Engineer: The target is a YCII-related domain-containing protein from Luteimonas, possibly just one domain of it.

Target sequence: MMSTIGMASLLFLVIYGPGPAWEPGKPTREQPLQQHGSYMLDLHEQGVMREAGGFVDADGGAAVIFAVDERQARSILDTDPAIERGVMSYTLRQWAPLDWTALGERRRARREQEAAGAEHPAPEPAPQD

Starting minibinder: QPKFTESQFKLMANQFIYLQYLRDNGSEEEYERAVEFFREFFLSKHGRPIPFSDELIEKLLKKAKGLSSPEVLKELKKIFRN

Folding the sequences together gives this model.
Amino acid sequence: MMSTIGMASLLFLVIYGPGPAWEPGKPTREQPLQQHGSYMLDLHEQGVMREAGGFVDADGGAAVIFAVDERQARSILDTDPAIERGVMSYTLRQWAPLDWTALGERRRARREQEAAGAEHPAPEPAPQD
Amino acid sequence: QPKFTESQFKLMANQFIYLQYLRDNGSEEEYERAVEFFREFFLSKHGRPIPFSDELIEKLLKKAKGLSSPEVLKELKKIFRN
Repeated sequence: MMSTIGMASLLFLVIYGPGPAWEPGKPTREQPLQQHGSYMLDLHEQGVMREAGGFVDADGGAAVIFAVDERQARSILDTDPAIERGVMSYTLRQWAPLDWTALGERRRARREQEAAGAEHPAPEPAPQD
Repeated sequence: QPKFTESQFKLMANQFIYLQYLRDNGSEEEYERAVEFFREFFLSKHGRPIPFSDELIEKLLKKAKGLSSPEVLKELKKIFRN
């Protein structure tokens, strides 16, 4: 049985940036984010956070998390010590990533069916895409 | 060996507040999805069984009614003796 988190959940894109307690003039790695790192690792081990990382060329970073709705996503994010203490802030967007591998497979299959139909024309089924 | 951290207790407390919100304002389907998410999130991923039965969840939801998140956190710490 597939994991309930992966089947019943939505995906949210999180963009982290400096908050009011961010230390000016210091990069992300010099901010007091050890408890944030521990919290994010907990979320990852629990299957809630799929991936995350710091920006190479700017302060802050991004994460992808699962939640059943935006309210739950914010509840999870607002529990983060970095957010509670104001070291970081975030913006949040629900998103629907496309499965480009599956789209490519469907296109490839359709082209193969069309080529086979041209060589030996046969009753279709109708193309799906 | 490690039990729930302070942040994990805070997260659990916030999730019970969220579940109470759904019990009061959402559909049964929305509530059931959120309970299942909670079980996957807390009950199966720590390498040890977590004893959140349906009865315990319902008991905590009843206790959480009208409580703030810090008050729910106190109740959770009593149950898990952390």

Analyst: Everything said here about structures and binding comes from computational predictions, not measurements.

Engineer: Are N14Y and Y21R likely to make the binder stickier toward the target?

Analyst: No, likely far less sticky. On the binder's first helix, Asn14 hydrogen-bonds to target Thr79, and Tyr21 rests against target Arg71. The variant has no reliable placement. Tyrosine may be too bulky at 14, or the two arginines may repel.

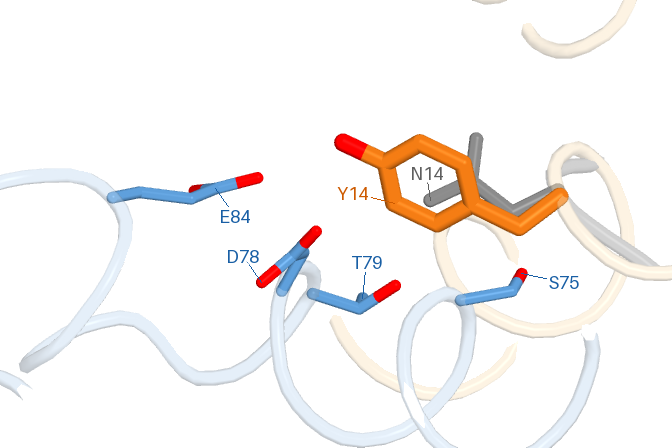
N14Y overlaid on the earlier pose near target Thr79, with the old side chain gray, the new one orange and target residues blue. Dashes in these pictures mark polar contacts in a single prediction; a bond that most other predictions lack is treated as absent in the text.

Engineer: Do S7Q and N25E make it bind better?

Analyst: Yes, predicted binding goes up, and this becomes the template. Like the serine, binder Gln7 touches target Tyr39, but it also reaches Pro81 and hydrogen-bonds to Glu84 and the Thr79 backbone. Position 25 makes no lasting contact either way, so glutamine's reach is the likelier cause, though it isn't isolated.

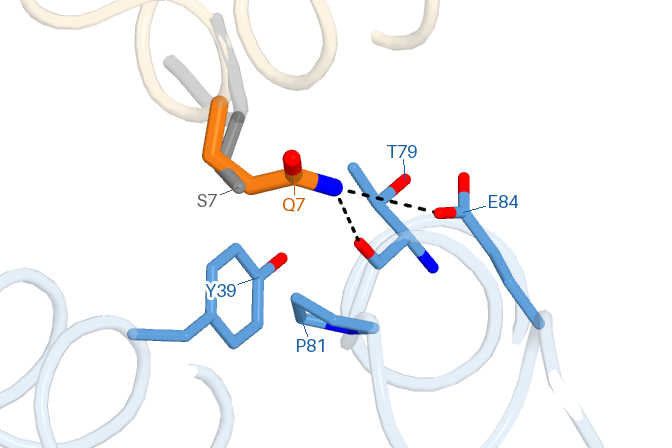
S7Q with target Tyr39, Thr79, Pro81 and Glu84.

Engineer: Does the L11I, F37K variant represent an improvement?

Analyst: No, a large predicted regression, with no dependable pose. Binder Leu11 sits against target Ile76, while Phe37, on the second helix, nestles among target Ser9, Phe66, Ala67, Val68 and Gln72. Burying lysine's charge there is probably costly, though the branched isoleucine may contribute.

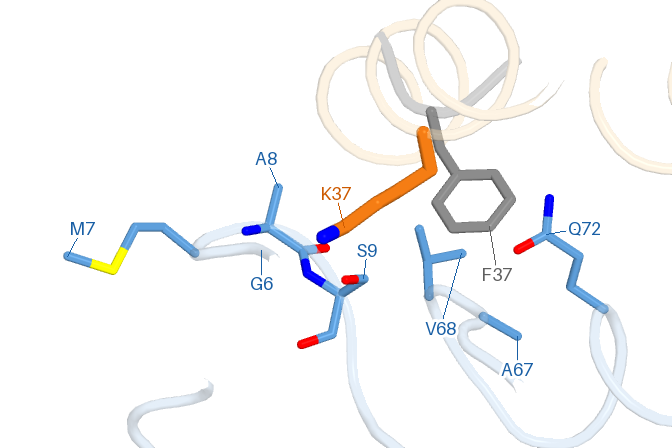
F37K overlaid on the earlier pose near target Ser9, Ala67, Val68 and Gln72.

Engineer: Is F41R likely to make it stickier?

Analyst: Yes, likely stickier, so the template takes it. Binder Arg41, on the second helix, lies against target Gly47 and Val48 just as phenylalanine does, so contacts don't explain the gain. Perhaps its long stem preserves the packing while its charge suits the nearby acidic target helix.

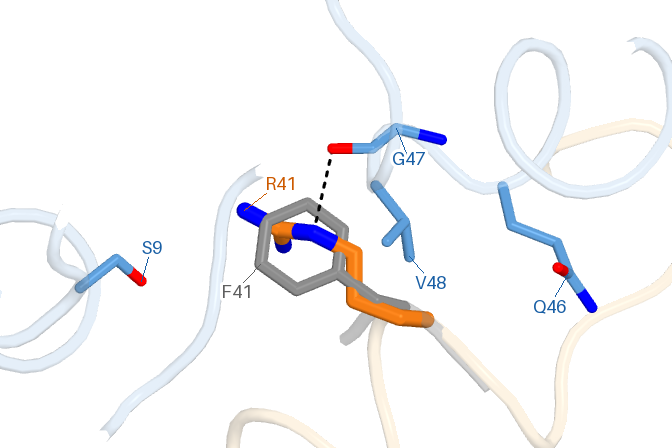
F41R with target Gln46, Gly47 and Val48.

Engineer: Do L11Y and E32K improve binding?

Analyst: No, predicted binding stays about the same, so neither is kept. Binder Tyr11 retains leucine's contact with target Ile76, trades Thr79 for Tyr39 and hydrogen-bonds to Gln46. Binder Gln8 and Phe42 lose packing, possibly cancelling any gain. Position 32 stays clear of the target.

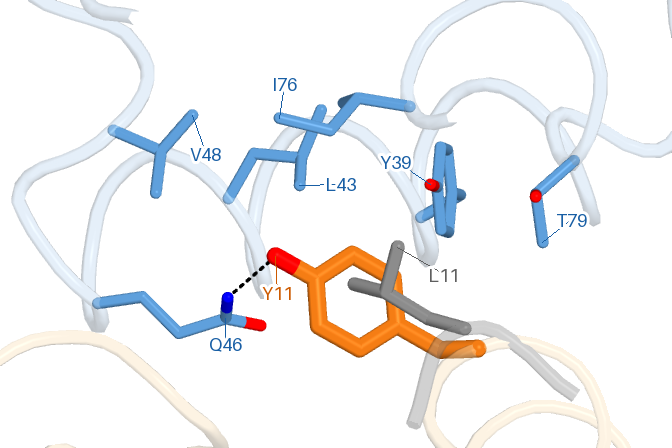
L11Y with target Tyr39, Gln46, Ile76 and Thr79.

Engineer: Is the Q15G, F37L variant an improvement?

Analyst: No, a severe predicted regression, without a trustworthy pose. Glycine removes binder Gln15's hydrogen bonds to target Gln72 and Ser75 and may loosen the first helix. Leucine also offers less surface than Phe37's ring. Either could be responsible.

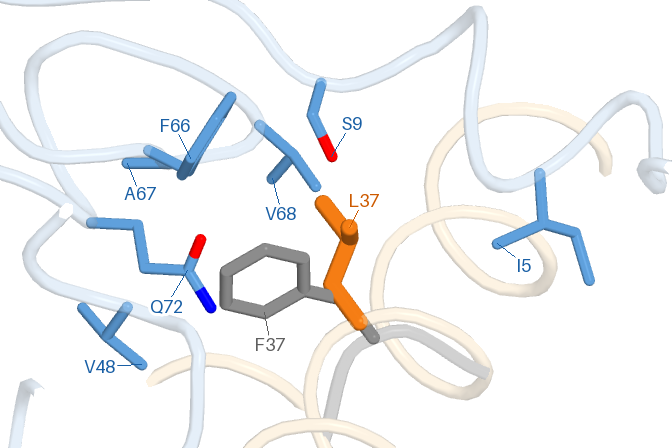
F37L overlaid on the earlier pose near target Phe66, Ala67, Val68 and Gln72.

Engineer: Are N14D and E36S likely to add stickiness?

Analyst: No, it's likely much less sticky. Binder Asp14 keeps asparagine's hydrogen bond to target Thr79, and position 36 has no stable contact before or after. Binder Leu11 loses target Thr79, and Tyr18 loses target Val68. Those shifts hardly explain such a drop; a negative charge at 14 may be unwelcome.

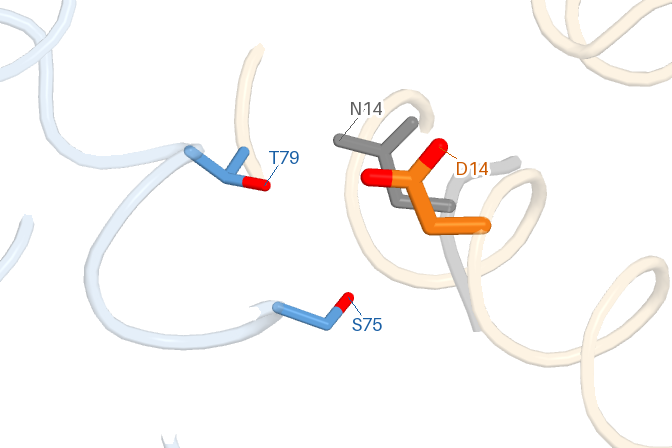
N14D with target Ser75 and Thr79.

Engineer: Do Q15R, E36Q and F42W make it bind better?

Analyst: No, it's predicted to bind far worse, and its position is uncertain. Arginine may not reproduce binder Gln15's hydrogen bonds, and tryptophan may crowd the spot where Phe42, in a binder loop, meets target Val48 and Ile76. Binder Glu36 has no regular partner to lose.

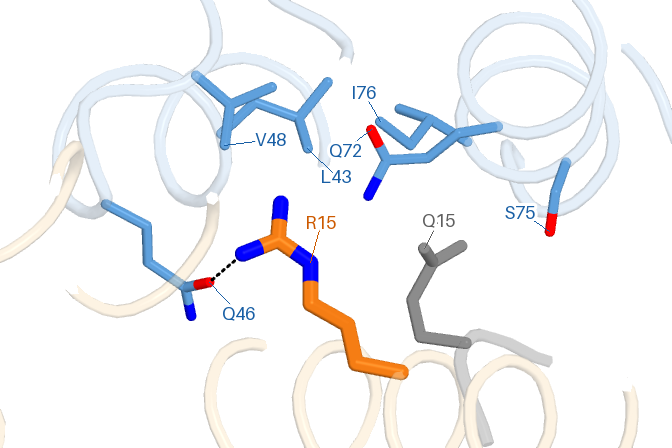
Q15R with target Gln72, Ser75 and Ile76.

Engineer: Does the Y18H, A34G, F37L variant improve on the template?

Analyst: No, it's a major predicted regression with no settled pose. Binder Tyr18 lies across target Val68, Asp69, Arg71 and Gln72, hydrogen-bonding to Asp69, whereas binder Ala34 only grazes Val68. Shrinking both Tyr18 and Phe37 plausibly sacrifices too much packing.

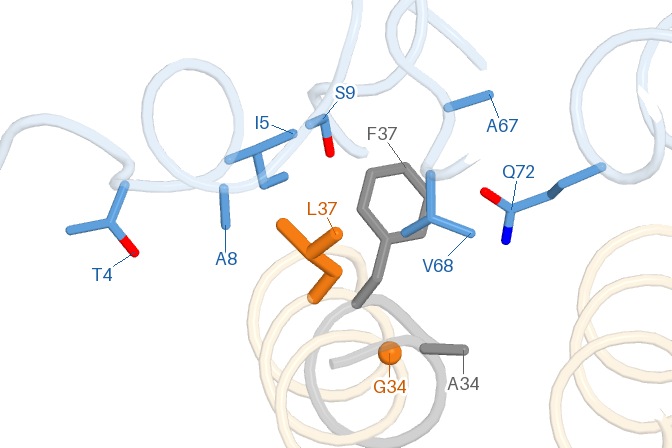
F37L and A34G with target Ser9, Ala67, Val68 and Gln72.

Engineer: Are Q15L, R41Q and F42M likely to make it stickier?

Analyst: No, likely far less sticky, and no convincing arrangement emerges. Leucine can't form binder Gln15's hydrogen bonds, while the other changes replace both Arg41 and Phe42 beside target Val48. Their effects can't be separated.

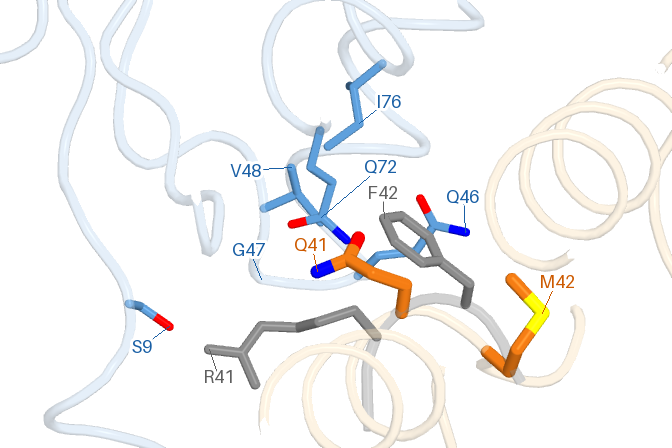
R41Q and F42M overlaid on the earlier pose near target Gly47, Val48 and Ile76.

Engineer: Does F38L help it bind?

Analyst: No, predicted binding is about level, and the template stands. Binder Phe38, on the second helix, has no persistent target contact, and leucine merely brushes target Gln72. Binder Gln8, Arg41 and Phe42 shed some packing at little apparent cost.

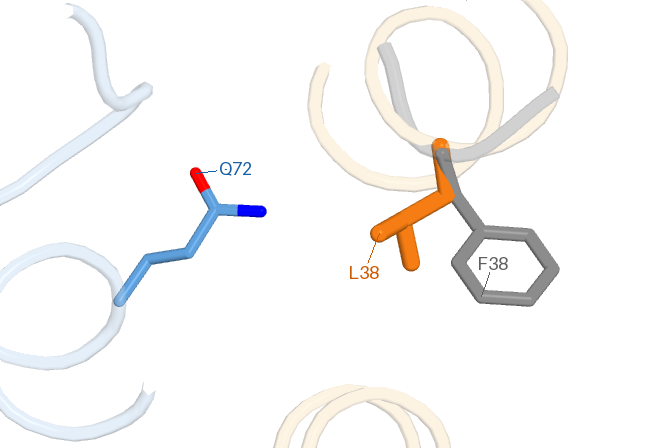
F38L with target Gln72.

Engineer: Is the Y18F variant an improvement?

Analyst: No, a large predicted regression, leaving no reliable pose. Only binder Tyr18's hydroxyl is removed, which suggests that its hydrogen bond to target Asp69 is important and the ring alone is insufficient.

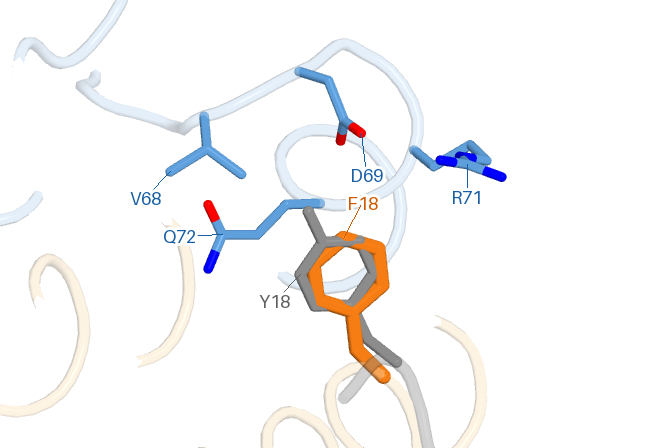
Y18F with target Val68, Asp69, Arg71 and Gln72.

Engineer: Are Q15E and E36Q likely to make it stickier?

Analyst: No, likely much less sticky, with its placement unresolved. Glutamate matches binder Gln15's shape but adds charge and can't donate a hydrogen bond to target Gln72 or Ser75. That seems the likelier cause, since binder Glu36 lies off the interface.

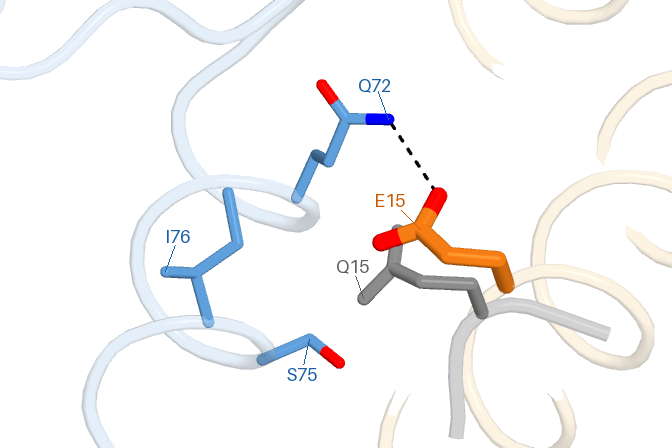
Q15E with target Gln72, Ser75 and Ile76.

Engineer: Do Q8S and Q15L give better binding?

Analyst: No, predicted binding is far worse. Binder Ser8 hydrogen-bonds to target Asp42 and Gln46, where glutamine simply leans on Asp42. Binder Leu15 touches target Gln72 but loses the hydrogen bonds to it and Ser75. Every replacement of Gln15 so far fares badly, though always alongside other changes.

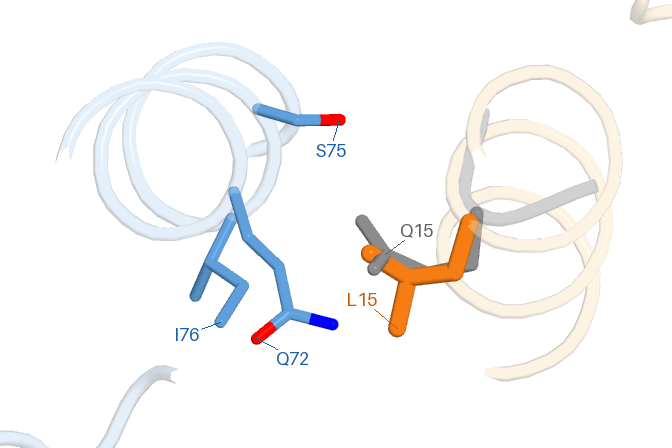
Q15L with target Gln72, Ser75 and Ile76.

Engineer: Does the E30T, A34G, K45I variant represent an improvement?

Analyst: Yes, a predicted improvement, and all three enter the template. Binder Thr30 now skims target Val68 and Asp69, Gly34 grazes Val68 as alanine does, and loop position 45 remains out of contact. Binder Phe37 gains target Val48, while Tyr18 loses Val68. The contacts explain little, though removing a negative charge near Asp69 may help.

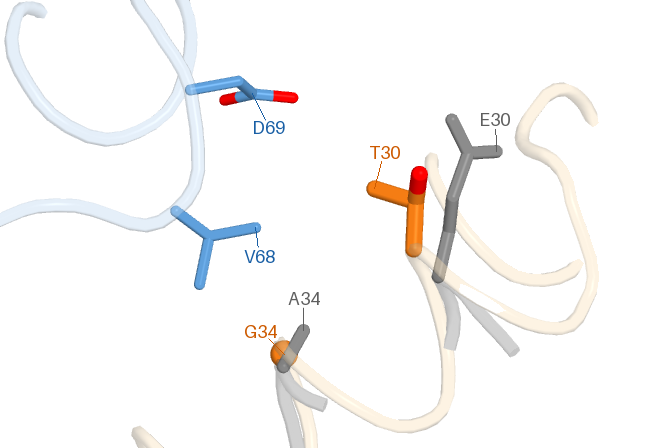
A34G and E30T with target Val68 and Asp69.

Engineer: Is L11Y alone likely to make this template stickier?

Analyst: No, likely far less sticky, with no credible pose. Binder Leu11 here fits against target Tyr39, Ile76 and Thr79. Tyrosine is tolerated alongside E32K on the earlier template, so its bulk seems to suit only some surroundings.

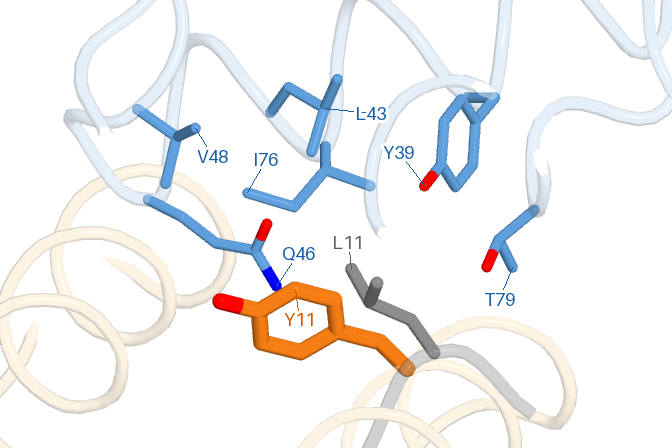
L11Y overlaid on the earlier pose near target Tyr39, Ile76 and Thr79.

Engineer: Does L11Y together with Y21D make it bind better?

Analyst: Yes, predicted binding rises, and the pair joins the template. Binder Tyr11 contacts target Tyr39, Leu43 and Ile76, giving up leucine's Thr79. Asp21 only brushes target Arg71, where Tyr21 rests against it, and binder Glu25 now forms a salt bridge with that arginine. Y21D is all that differs from the previous variant, so it makes the difference with Tyr11 present, perhaps by opening room and adding negative charge near Arg71.

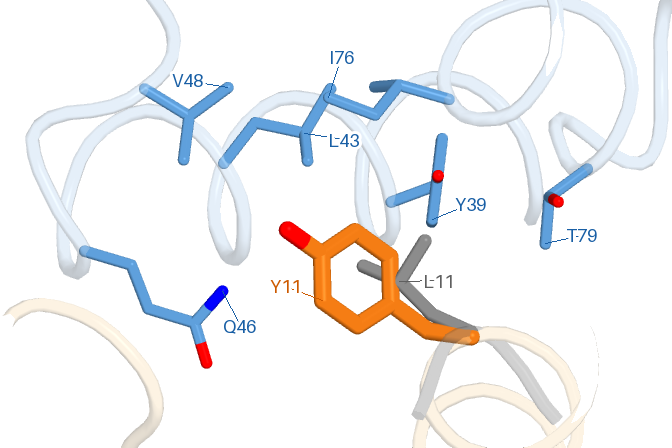
L11Y with target Tyr39, Leu43 and Ile76.

Engineer: Is the R41D variant an improvement?

Analyst: No, a steep predicted regression. Binder Arg41 lies along target Gln46 and Val48, but aspartate holds neither, and binder Leu43 loses its backbone hydrogen bond to Gln46. Since phenylalanine also packs here, aspartate is probably too short, and its charge may hurt too.

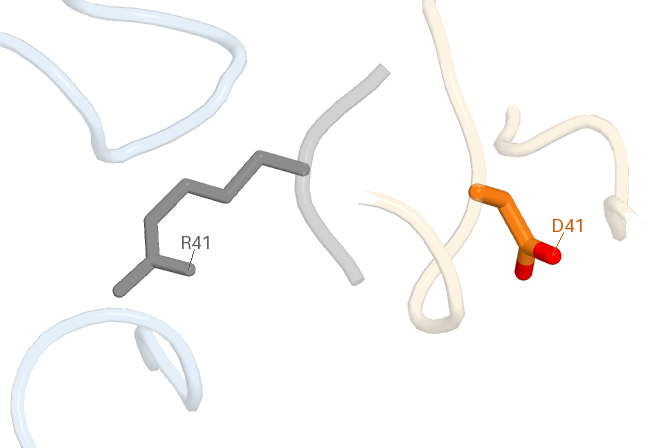
R41D with the old binder overlaid on the new pose, and no target residue near enough to draw.

Engineer: Which design comes out best overall?

Analyst: The one carrying S7Q, L11Y, Y21D, N25E, E30T, A34G, F41R and K45I. It's predicted to bind far better than the start, with a confidently modelled interface.

Final sequence: QPKFTEQQFKYMANQFIYLQDLRDEGSEETYERGVEFFRERFLSIHGRPIPFSDELIEKLLKKAKGLSSPEVLKELKKIFRN

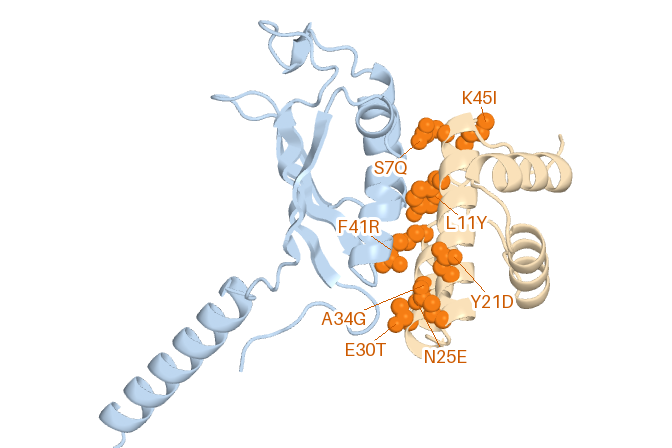
The final complex, with the target pale blue, the binder pale orange and side chains that differ from the start as orange spheres.

Engineer: So what does this target want from a binder?

Analyst: On the binder's first helix, the predictions favor neutral hydrogen-bonding side chains: Gln7 and Asn14 at target Thr79, Gln15 at Gln72 and Ser75, and Tyr18 with its hydroxyl at Asp69. Position 11 suits a hydrophobic side chain against target Ile76, with tyrosine paying off only alongside Asp21. Charges pair up too, binder Lys10 with target Glu84 and binder Glu25 with target Arg71.

On the second helix, they favor aromatic Phe37 against target Phe66 through Val68, and a long side chain at 41, preferably arginine, over target Gln46 and Val48. Binder Arg33 adds hydrogen bonds to the backbone of target Met7 and Val68.

They argue most directly against removing Tyr18's hydroxyl or placing aspartate at 41. Replacing Asn14, Gln15 or Phe37 also looks risky, though that evidence comes only from combined changes.